How do you cover a protein surface that is part oil and part charge? This site on an S26 family signal peptidase from Actinomycetota consists mostly of strands that mix the two, and our binder, an antibody Fv, has to pay for any favorable contact with water that it takes away.

Target sequence: MRRMHFKAVELRGDSMAPTYNEGDWLLFIGLPANVKSLLGKVILIQRASGAGSDFLQIKRAIRIDGANIWVEGDNKESSTDSRSWGAISSDEIIGKLLFRYRKGPRR

Starting design: VH: EVQLVQSGAEVKKPGESLKISCKGSGYDFTKGFIGWVRQMPGKGLEWMGMIYPGDGLTYYSEKFKVQVTISADKSISTAYLQWSSLKASDTAMYYCARILIAAPIQPDYWGQGTLVTVSS VL: DIVMTQTPLSLSVTPGQPASISCRSSQSLLDDNGKNKLHWYLQKPGQSPQLLIYEASNRASGVPDRFSGSGSGTDFTLKISRVEAEDVGVYYCMQVLVVPLTFGQGTKVEIK

This is the structural model for those sequences.
């Protein structure tokens, strides 16, 4: 099953501000085999408890302990993350950020 | 303007090593994948793999995974395709390209190609 | 791997006549944003490939409007409304949704 997807995502919300801001378009690539390489990287996640495919979130991997990844948004005051839910499973990781390829409008 | 300039044609014998290059200019080389595409004489295009020079993230087609090494030196805006031991079946044209993955920001640019001839 | 199948593999066209090339993928090429991750390229004799159509239907900069792309999901078509001598070469479709990226076999277009 070694298929790796490119996934373009428009950022909604402020959880990664000011690093990435609402309206920015970010390019992700599917998870590499080595989860440890994600430490400090921005990742795209889909929580296993979420209904449907629309619950994608963007967070930074802060700590990695085996298959358990502690994630936080860069905007700590505006992010609901592992400080609320505990570590996520590596199975919930969709991909790793490559870069922002389009800035959103700035207000 | 964006340019991808490849190293010159190569004539090699089976068993020899080879490293060919692709130098990018006119854009931020660390942002965007550089892919390698093989075209055997008289045949179609085959994607071999790609590298994201910003962090060295590299992906291979399974067919080529153990046959070649893709690398980059971002300090000189150059990507590489490398064989440790060439075979006659490696005779082909090799293109580097910045293939459009996420429009419209990542324009598609191709190098001029490097002809590699491997014969005894 | 996503298999890309082009038909026909060869076309001989009288100048000024239309041409149509089909590309079929083994899996849907629609991404989560509703974009068809399918590109069309032309490789003119002795040249590198050049992008004609991106995301199924958008002409790349500088590409004449006689080229158009259509289709969605698994079935895609490139049309040339009036073939000119400069359109000679091999046309490839390519999917950019899933690694490994894959090309169709190519369609050689010749005059006469």

Every structure and outcome here is computed, and none has been confirmed by experiment. HC and LC mark the binder's heavy and light chains, each numbered sequentially. Each candidate is compared with the parent sequence, the best design up to that point.

## Arginine at LC 98

Problem: Would changing LC valine 98 to arginine likely compromise the binder's hold?

Solution: Yes, the predicted hold loosens. This puts a long, charged side chain in CDR-L3, but neither version docks convincingly, so contacts cannot explain the loss.

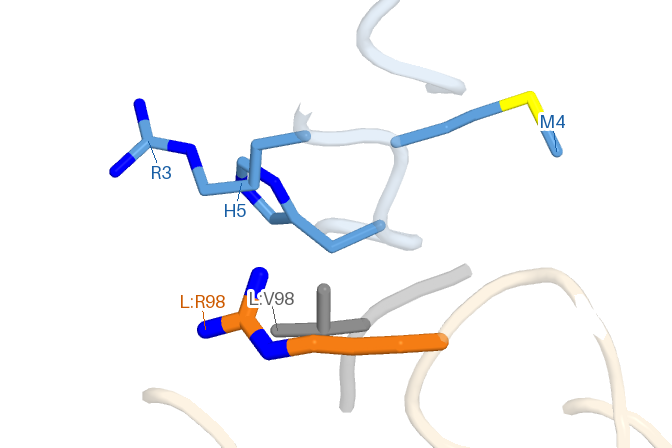
LC valine 98 (gray) to arginine (orange), with target Arg3, Met4 and His5 (blue). Each close-up shows one of several predicted models, with close polar atoms joined by dashes; the text counts only contacts that most of the models share.

## Threonine at LC 99

Problem: Could you tell me whether LC valine 99 to threonine improves affinity?

Solution: No, predicted affinity drops. Threonine keeps the branched shape at this CDR-L3 position while swapping a methyl for a hydroxyl. Both poses are too uncertain to show why that matters.

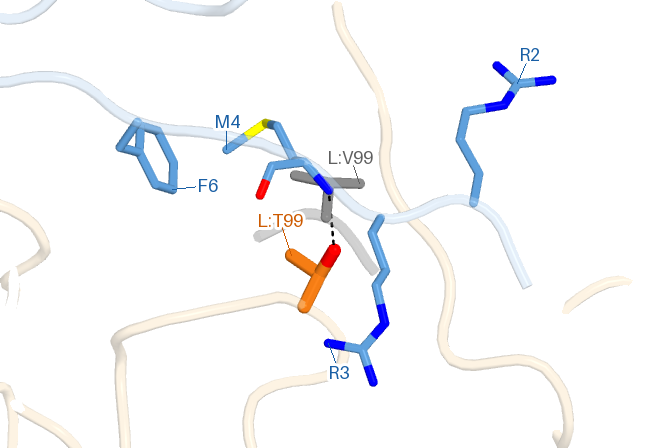
LC valine 99 to threonine, with target Arg2, Arg3, Met4 and Phe6.

## Tyrosine at HC 57

Problem: How does HC leucine 57 to tyrosine affect predicted binding?

Solution: Negatively. With either side chain in CDR-H2, the binder has no reliable placement from which to read a cause.

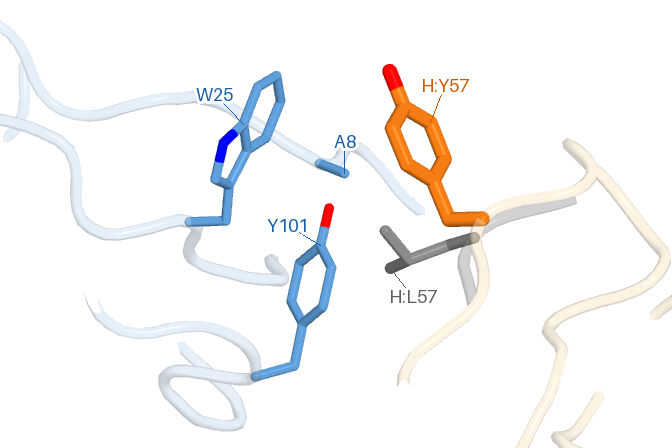
HC leucine 57 to tyrosine, the parent overlaid on the candidate's pose, with target Ala8, Trp25 and Tyr101.

## Glutamate at HC 32

Problem: Suppose we change HC glycine 32 to glutamate. Is binding predicted to drop?

Solution: Yes, it is. CDR-H1 gains a charge and loses a flexible residue, but the docking remains unresolved, and so does the reason.

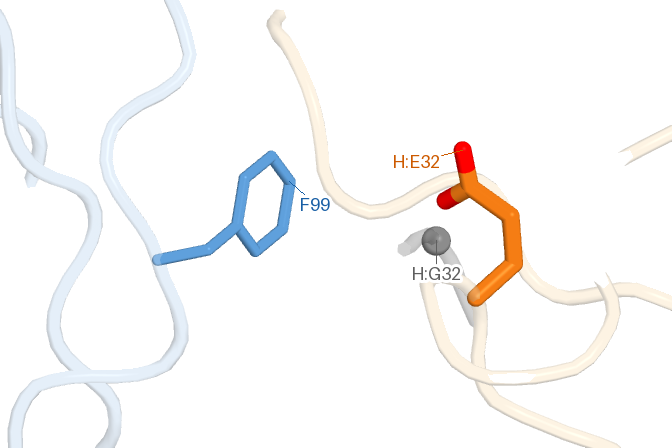
HC glycine 32 to glutamate, with target Phe99.

## Tyrosine at HC 101

Problem: What does HC isoleucine 101 to tyrosine do to binding?

Solution: It leaves modelled binding about unchanged. The new CDR-H3 ring rests against target Phe6, whereas isoleucine has no trustworthy placement. That contact brings no clear advantage, and the starting design remains the parent sequence.

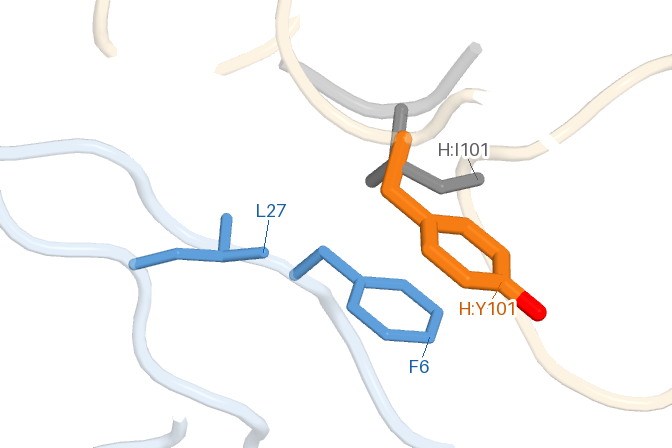
HC isoleucine 101 to tyrosine, with target Phe6 and Leu27.

## Aspartate at HC 57

Problem: Would the candidate changing HC leucine 57 to aspartate bind less well than the parent sequence?

Solution: No, it is predicted to bind better. An uncertain pose gives way to a defined one, with a salt bridge from this CDR-H2 aspartate to target Lys96. Charge pairing plausibly supplies what neither leucine nor tyrosine can. The change is carried forward.

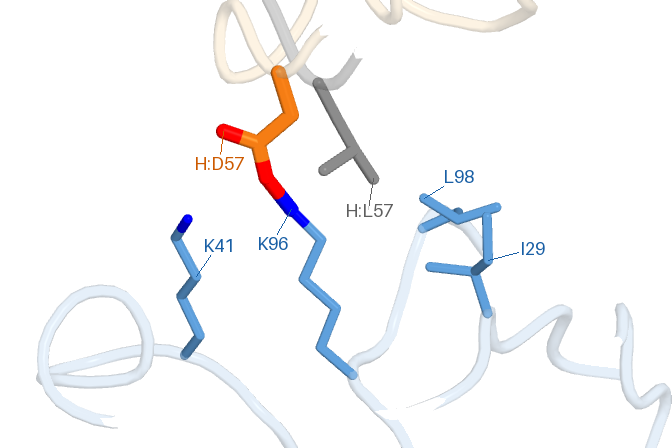
HC leucine 57 to aspartate, with target Ile29, Lys41, Lys96 and Leu98.

## Methionine at LC 32

Problem: Would LC aspartate 32 to methionine likely compromise the hold?

Solution: Yes, the computed hold is far weaker. The CDR-L1 aspartate forms a salt bridge with target Lys7, which neutral methionine cannot replace. The binder no longer settles reliably, suggesting that the pair helps position it.

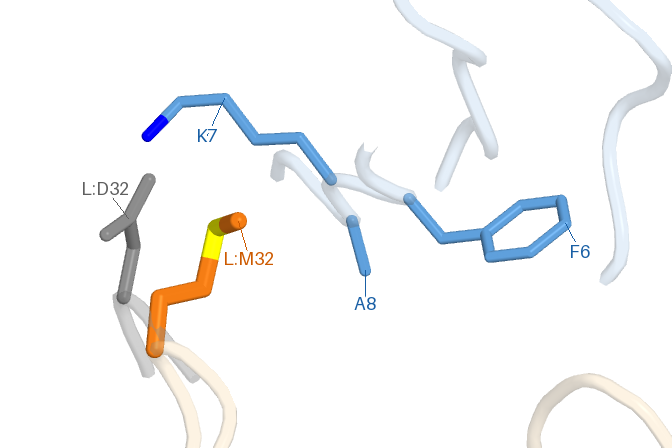
LC aspartate 32 to methionine, with target Phe6, Lys7 and Ala8.

## Leucine at HC 33

Problem: Can you tell whether HC phenylalanine 33 to leucine improves affinity?

Solution: Yes, predicted affinity improves. Both versions of this CDR-H1 residue sit against target Phe6 and Leu98. Elsewhere, HC Ile101 takes over from HC Ala102 at target Leu27, and LC Leu97 meets target His5. The smaller side chain may let the other loops seat better. Leucine joins the parent sequence.

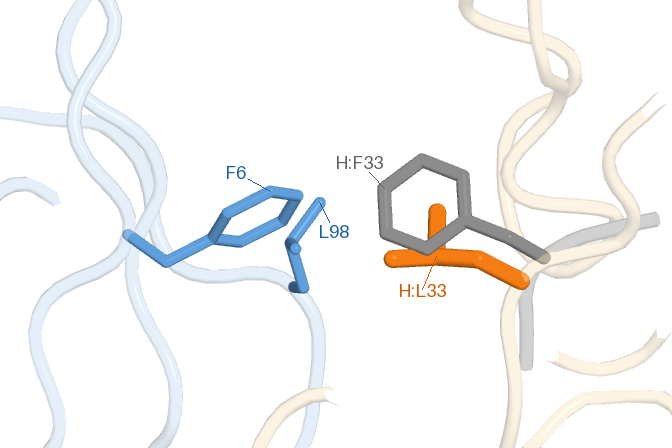
HC phenylalanine 33 to leucine, with target Phe6 and Leu98.

## Threonine at LC 97

Problem: What is the expected effect of LC leucine 97 to threonine on binding?

Solution: Negative. This CDR-L3 leucine leans on target His5, and its backbone hydrogen-bonds to that of target Phe6. Threonine only grazes target Arg3, Met4 and His5, so leucine's bulk may help keep the backbones aligned.

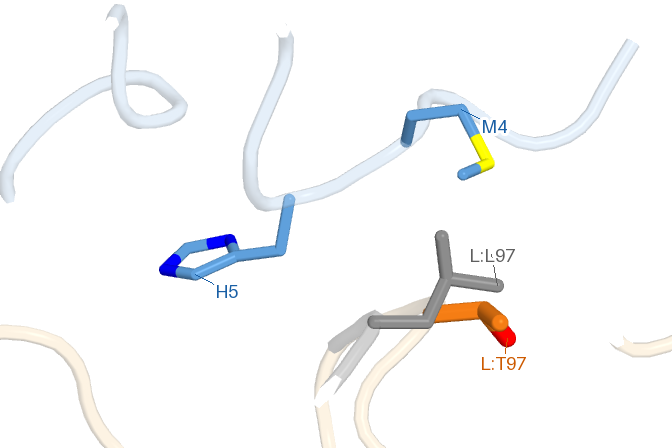
LC leucine 97 to threonine, with target Met4 and His5.

## Tryptophan at HC 105

Problem: Assume we change HC isoleucine 105 to tryptophan. Is binding predicted to drop?

Solution: No, it is predicted to stay level. This CDR-H3 position trades packing against target Arg102 for packing against target Tyr101, apparently an even exchange. Isoleucine stays.

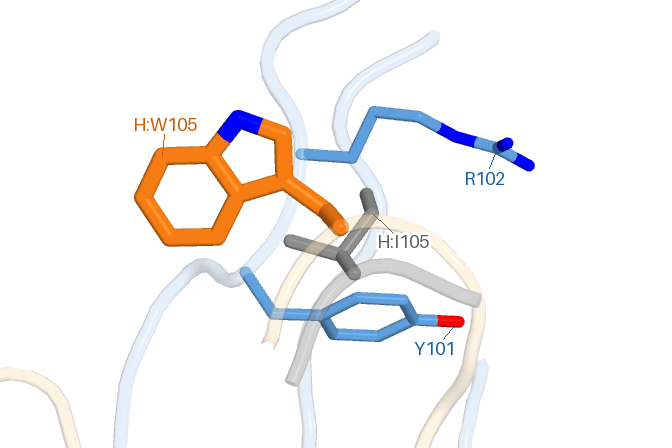
HC isoleucine 105 to tryptophan, with target Tyr101 and Arg102.

## Glutamate at HC 59

Problem: What does HC tyrosine 59 to glutamate do to binding?

Solution: It severely impairs modelled binding. The CDR-H2 tyrosine covers target Met4 and Ile29 and hydrogen-bonds to target Lys96. With glutamate, no dependable pose emerges. An acid near a lysine sounds attractive, but it probably cannot compensate for the ring's nonpolar surface.

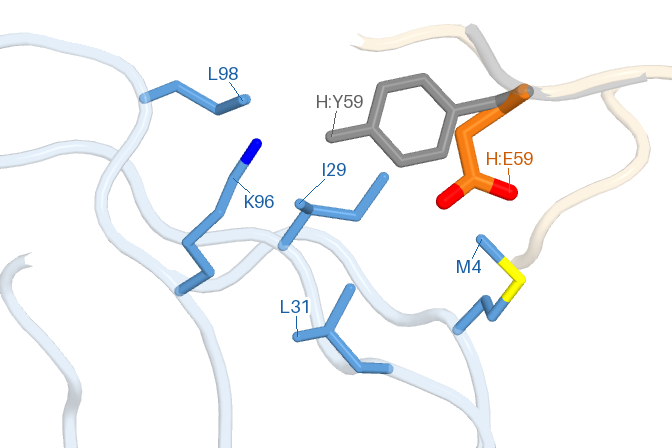
HC tyrosine 59 to glutamate, overlaid on the parent's pose, with target Met4, Ile29, Leu31, Lys96 and Leu98.

## Threonine at LC 99, revisited

Problem: Would the candidate changing LC valine 99 to threonine bind less well than the current parent sequence?

Solution: Yes, it is again predicted to bind less well. This time we can see valine nestling against target Met4 and Phe6, with a backbone hydrogen bond to Met4. Threonine merely brushes target His5. HC Ala102 also loses target Tyr101, and LC Leu97 loses target His5. Since the two shapes are similar, polarity in a greasy spot is the likely culprit.

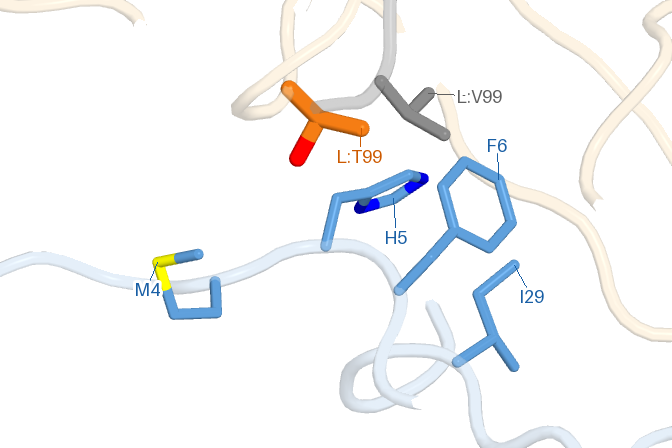
LC valine 99 to threonine, with target Met4, His5, Phe6 and Ile29.

## Tryptophan at HC 59

Problem: Is HC tyrosine 59 to tryptophan likely to compromise the hold?

Solution: Unlikely; the predicted hold stays about the same. Tryptophan still covers target Met4 and Ile29, adds Leu98 and gives up the hydrogen bond to Lys96. Alongside the glutamate result, this suggests that ring packing is the position's main job. The parent sequence keeps tyrosine.

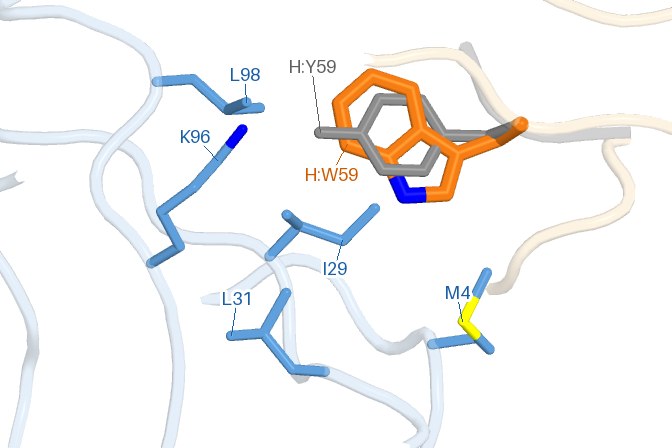
HC tyrosine 59 to tryptophan, with target Met4, Ile29, Leu31, Lys96 and Leu98.

## Asparagine at HC 52

Problem: Could you say whether HC tyrosine 52 to asparagine improves affinity?

Solution: Yes, computed affinity improves. This CDR-H2 position keeps its hydrogen bond to the backbone of target Leu98 but stops packing against target Leu98 and Phe99. HC Leu33 now reaches target Phe99, and LC Val98 reaches target Met4. A compact hydrogen bonder seems to make room for a closer fit, and the change is kept.

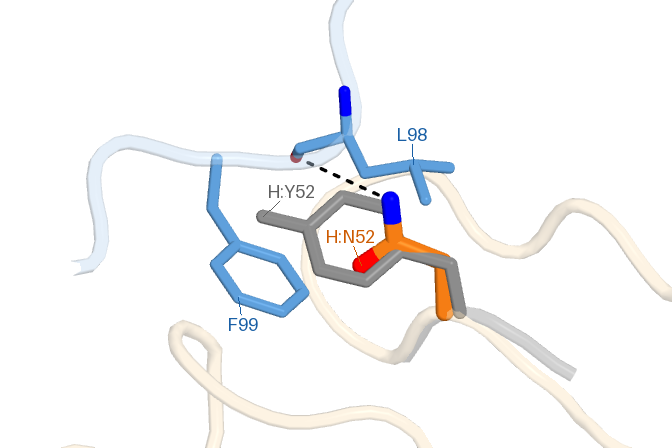
HC tyrosine 52 to asparagine, with target Leu98 and Phe99.

## Asparagine at HC 55

Problem: Briefly, what is the predicted effect of HC aspartate 55 to asparagine on binding?

Solution: Strongly negative. The CDR-H2 aspartate forms salt bridges with target Lys41 and Lys96, while asparagine hardly reaches Lys41. HC Asp57 also loses its bridge to target Lys41, HC Tyr59 loses its hydrogen bond to target Lys96, and HC Ile105 replaces HC Ile101 on target Phe6. With size nearly constant, charge appears to be what organizes this network.

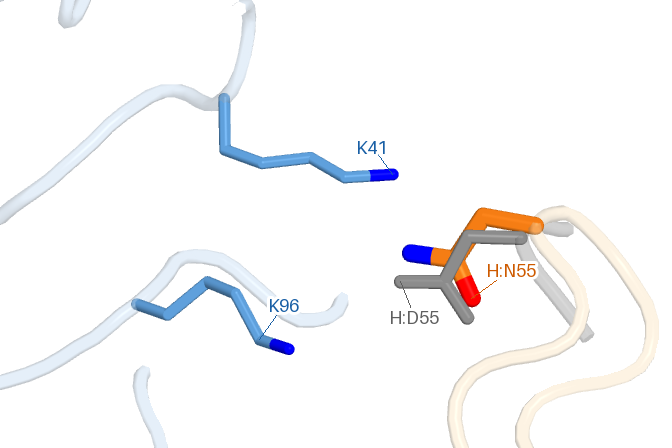
HC aspartate 55 to asparagine, with target Lys41 and Lys96.

## Glycine at LC 32

Problem: Suppose we change LC aspartate 32 to glycine. Is binding predicted to drop?

Solution: Yes, a drop is predicted. The salt bridge to target Lys7 disappears, and glycine makes no lasting contact. As with methionine, the missing charge is the likely cause.

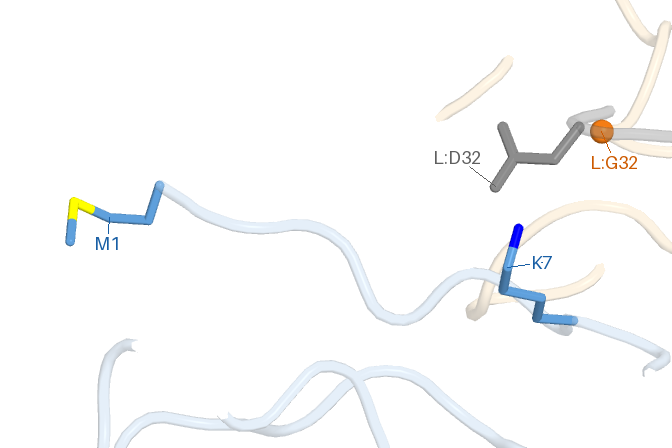
LC aspartate 32 to glycine, with target Met1 and Lys7.

## Isoleucine at HC 103

Problem: What does HC alanine 103 to isoleucine do to binding?

Solution: It leaves predicted binding essentially unchanged. Either CDR-H3 side chain only skims target Tyr101, so the extra bulk seems to find little to cover. Alanine stays.

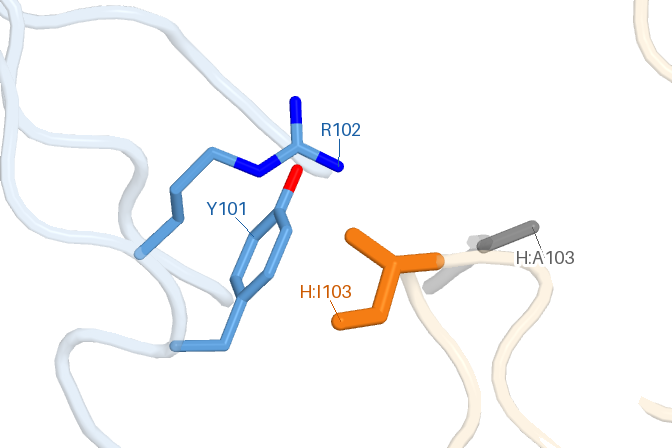
HC alanine 103 to isoleucine, with target Tyr101 and Arg102.

## What this target wants

The best design combines HC leucine 57 to aspartate, HC phenylalanine 33 to leucine and HC tyrosine 52 to asparagine. It ranks far above the start, although its predicted interface is only moderately certain.

Final design: VH: EVQLVQSGAEVKKPGESLKISCKGSGYDFTKGLIGWVRQMPGKGLEWMGMINPGDGDTYYSEKFKVQVTISADKSISTAYLQWSSLKASDTAMYYCARILIAAPIQPDYWGQGTLVTVSS VL: DIVMTQTPLSLSVTPGQPASISCRSSQSLLDDNGKNKLHWYLQKPGQSPQLLIYEASNRASGVPDRFSGSGSGTDFTLKISRVEAEDVGVYYCMQVLVVPLTFGQGTKVEIK

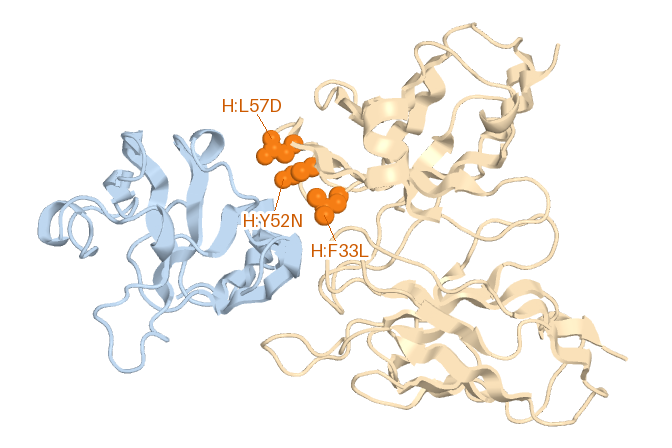
The final complex, with the target pale blue, the binder pale orange and side chains that differ from the start as orange spheres.

The predictions favor acids facing the target's lysines: HC Asp55 and Asp57 for Lys41 and Lys96, and LC Asp32 for Lys7. They also favor nonpolar cover, with HC Leu33 over target Phe6, Leu98 and Phe99, and an aromatic ring at HC 59 over target Met4 and Ile29. LC Leu97 and Val99 add greasy side chains while pairing backbones with the target strand from Met4 to Phe6. At HC 52, a small hydrogen bonder suits the backbone of target Leu98.

The predictions argue against neutralizing those acids, putting threonine or arginine where they were tried in CDR-L3, or trading the HC 59 ring for an acid. Nor is bulk a goal in itself: larger side chains at HC 101, 103 and 105 bring no clear computed gain, and HC 33 and 52 fare better with smaller ones.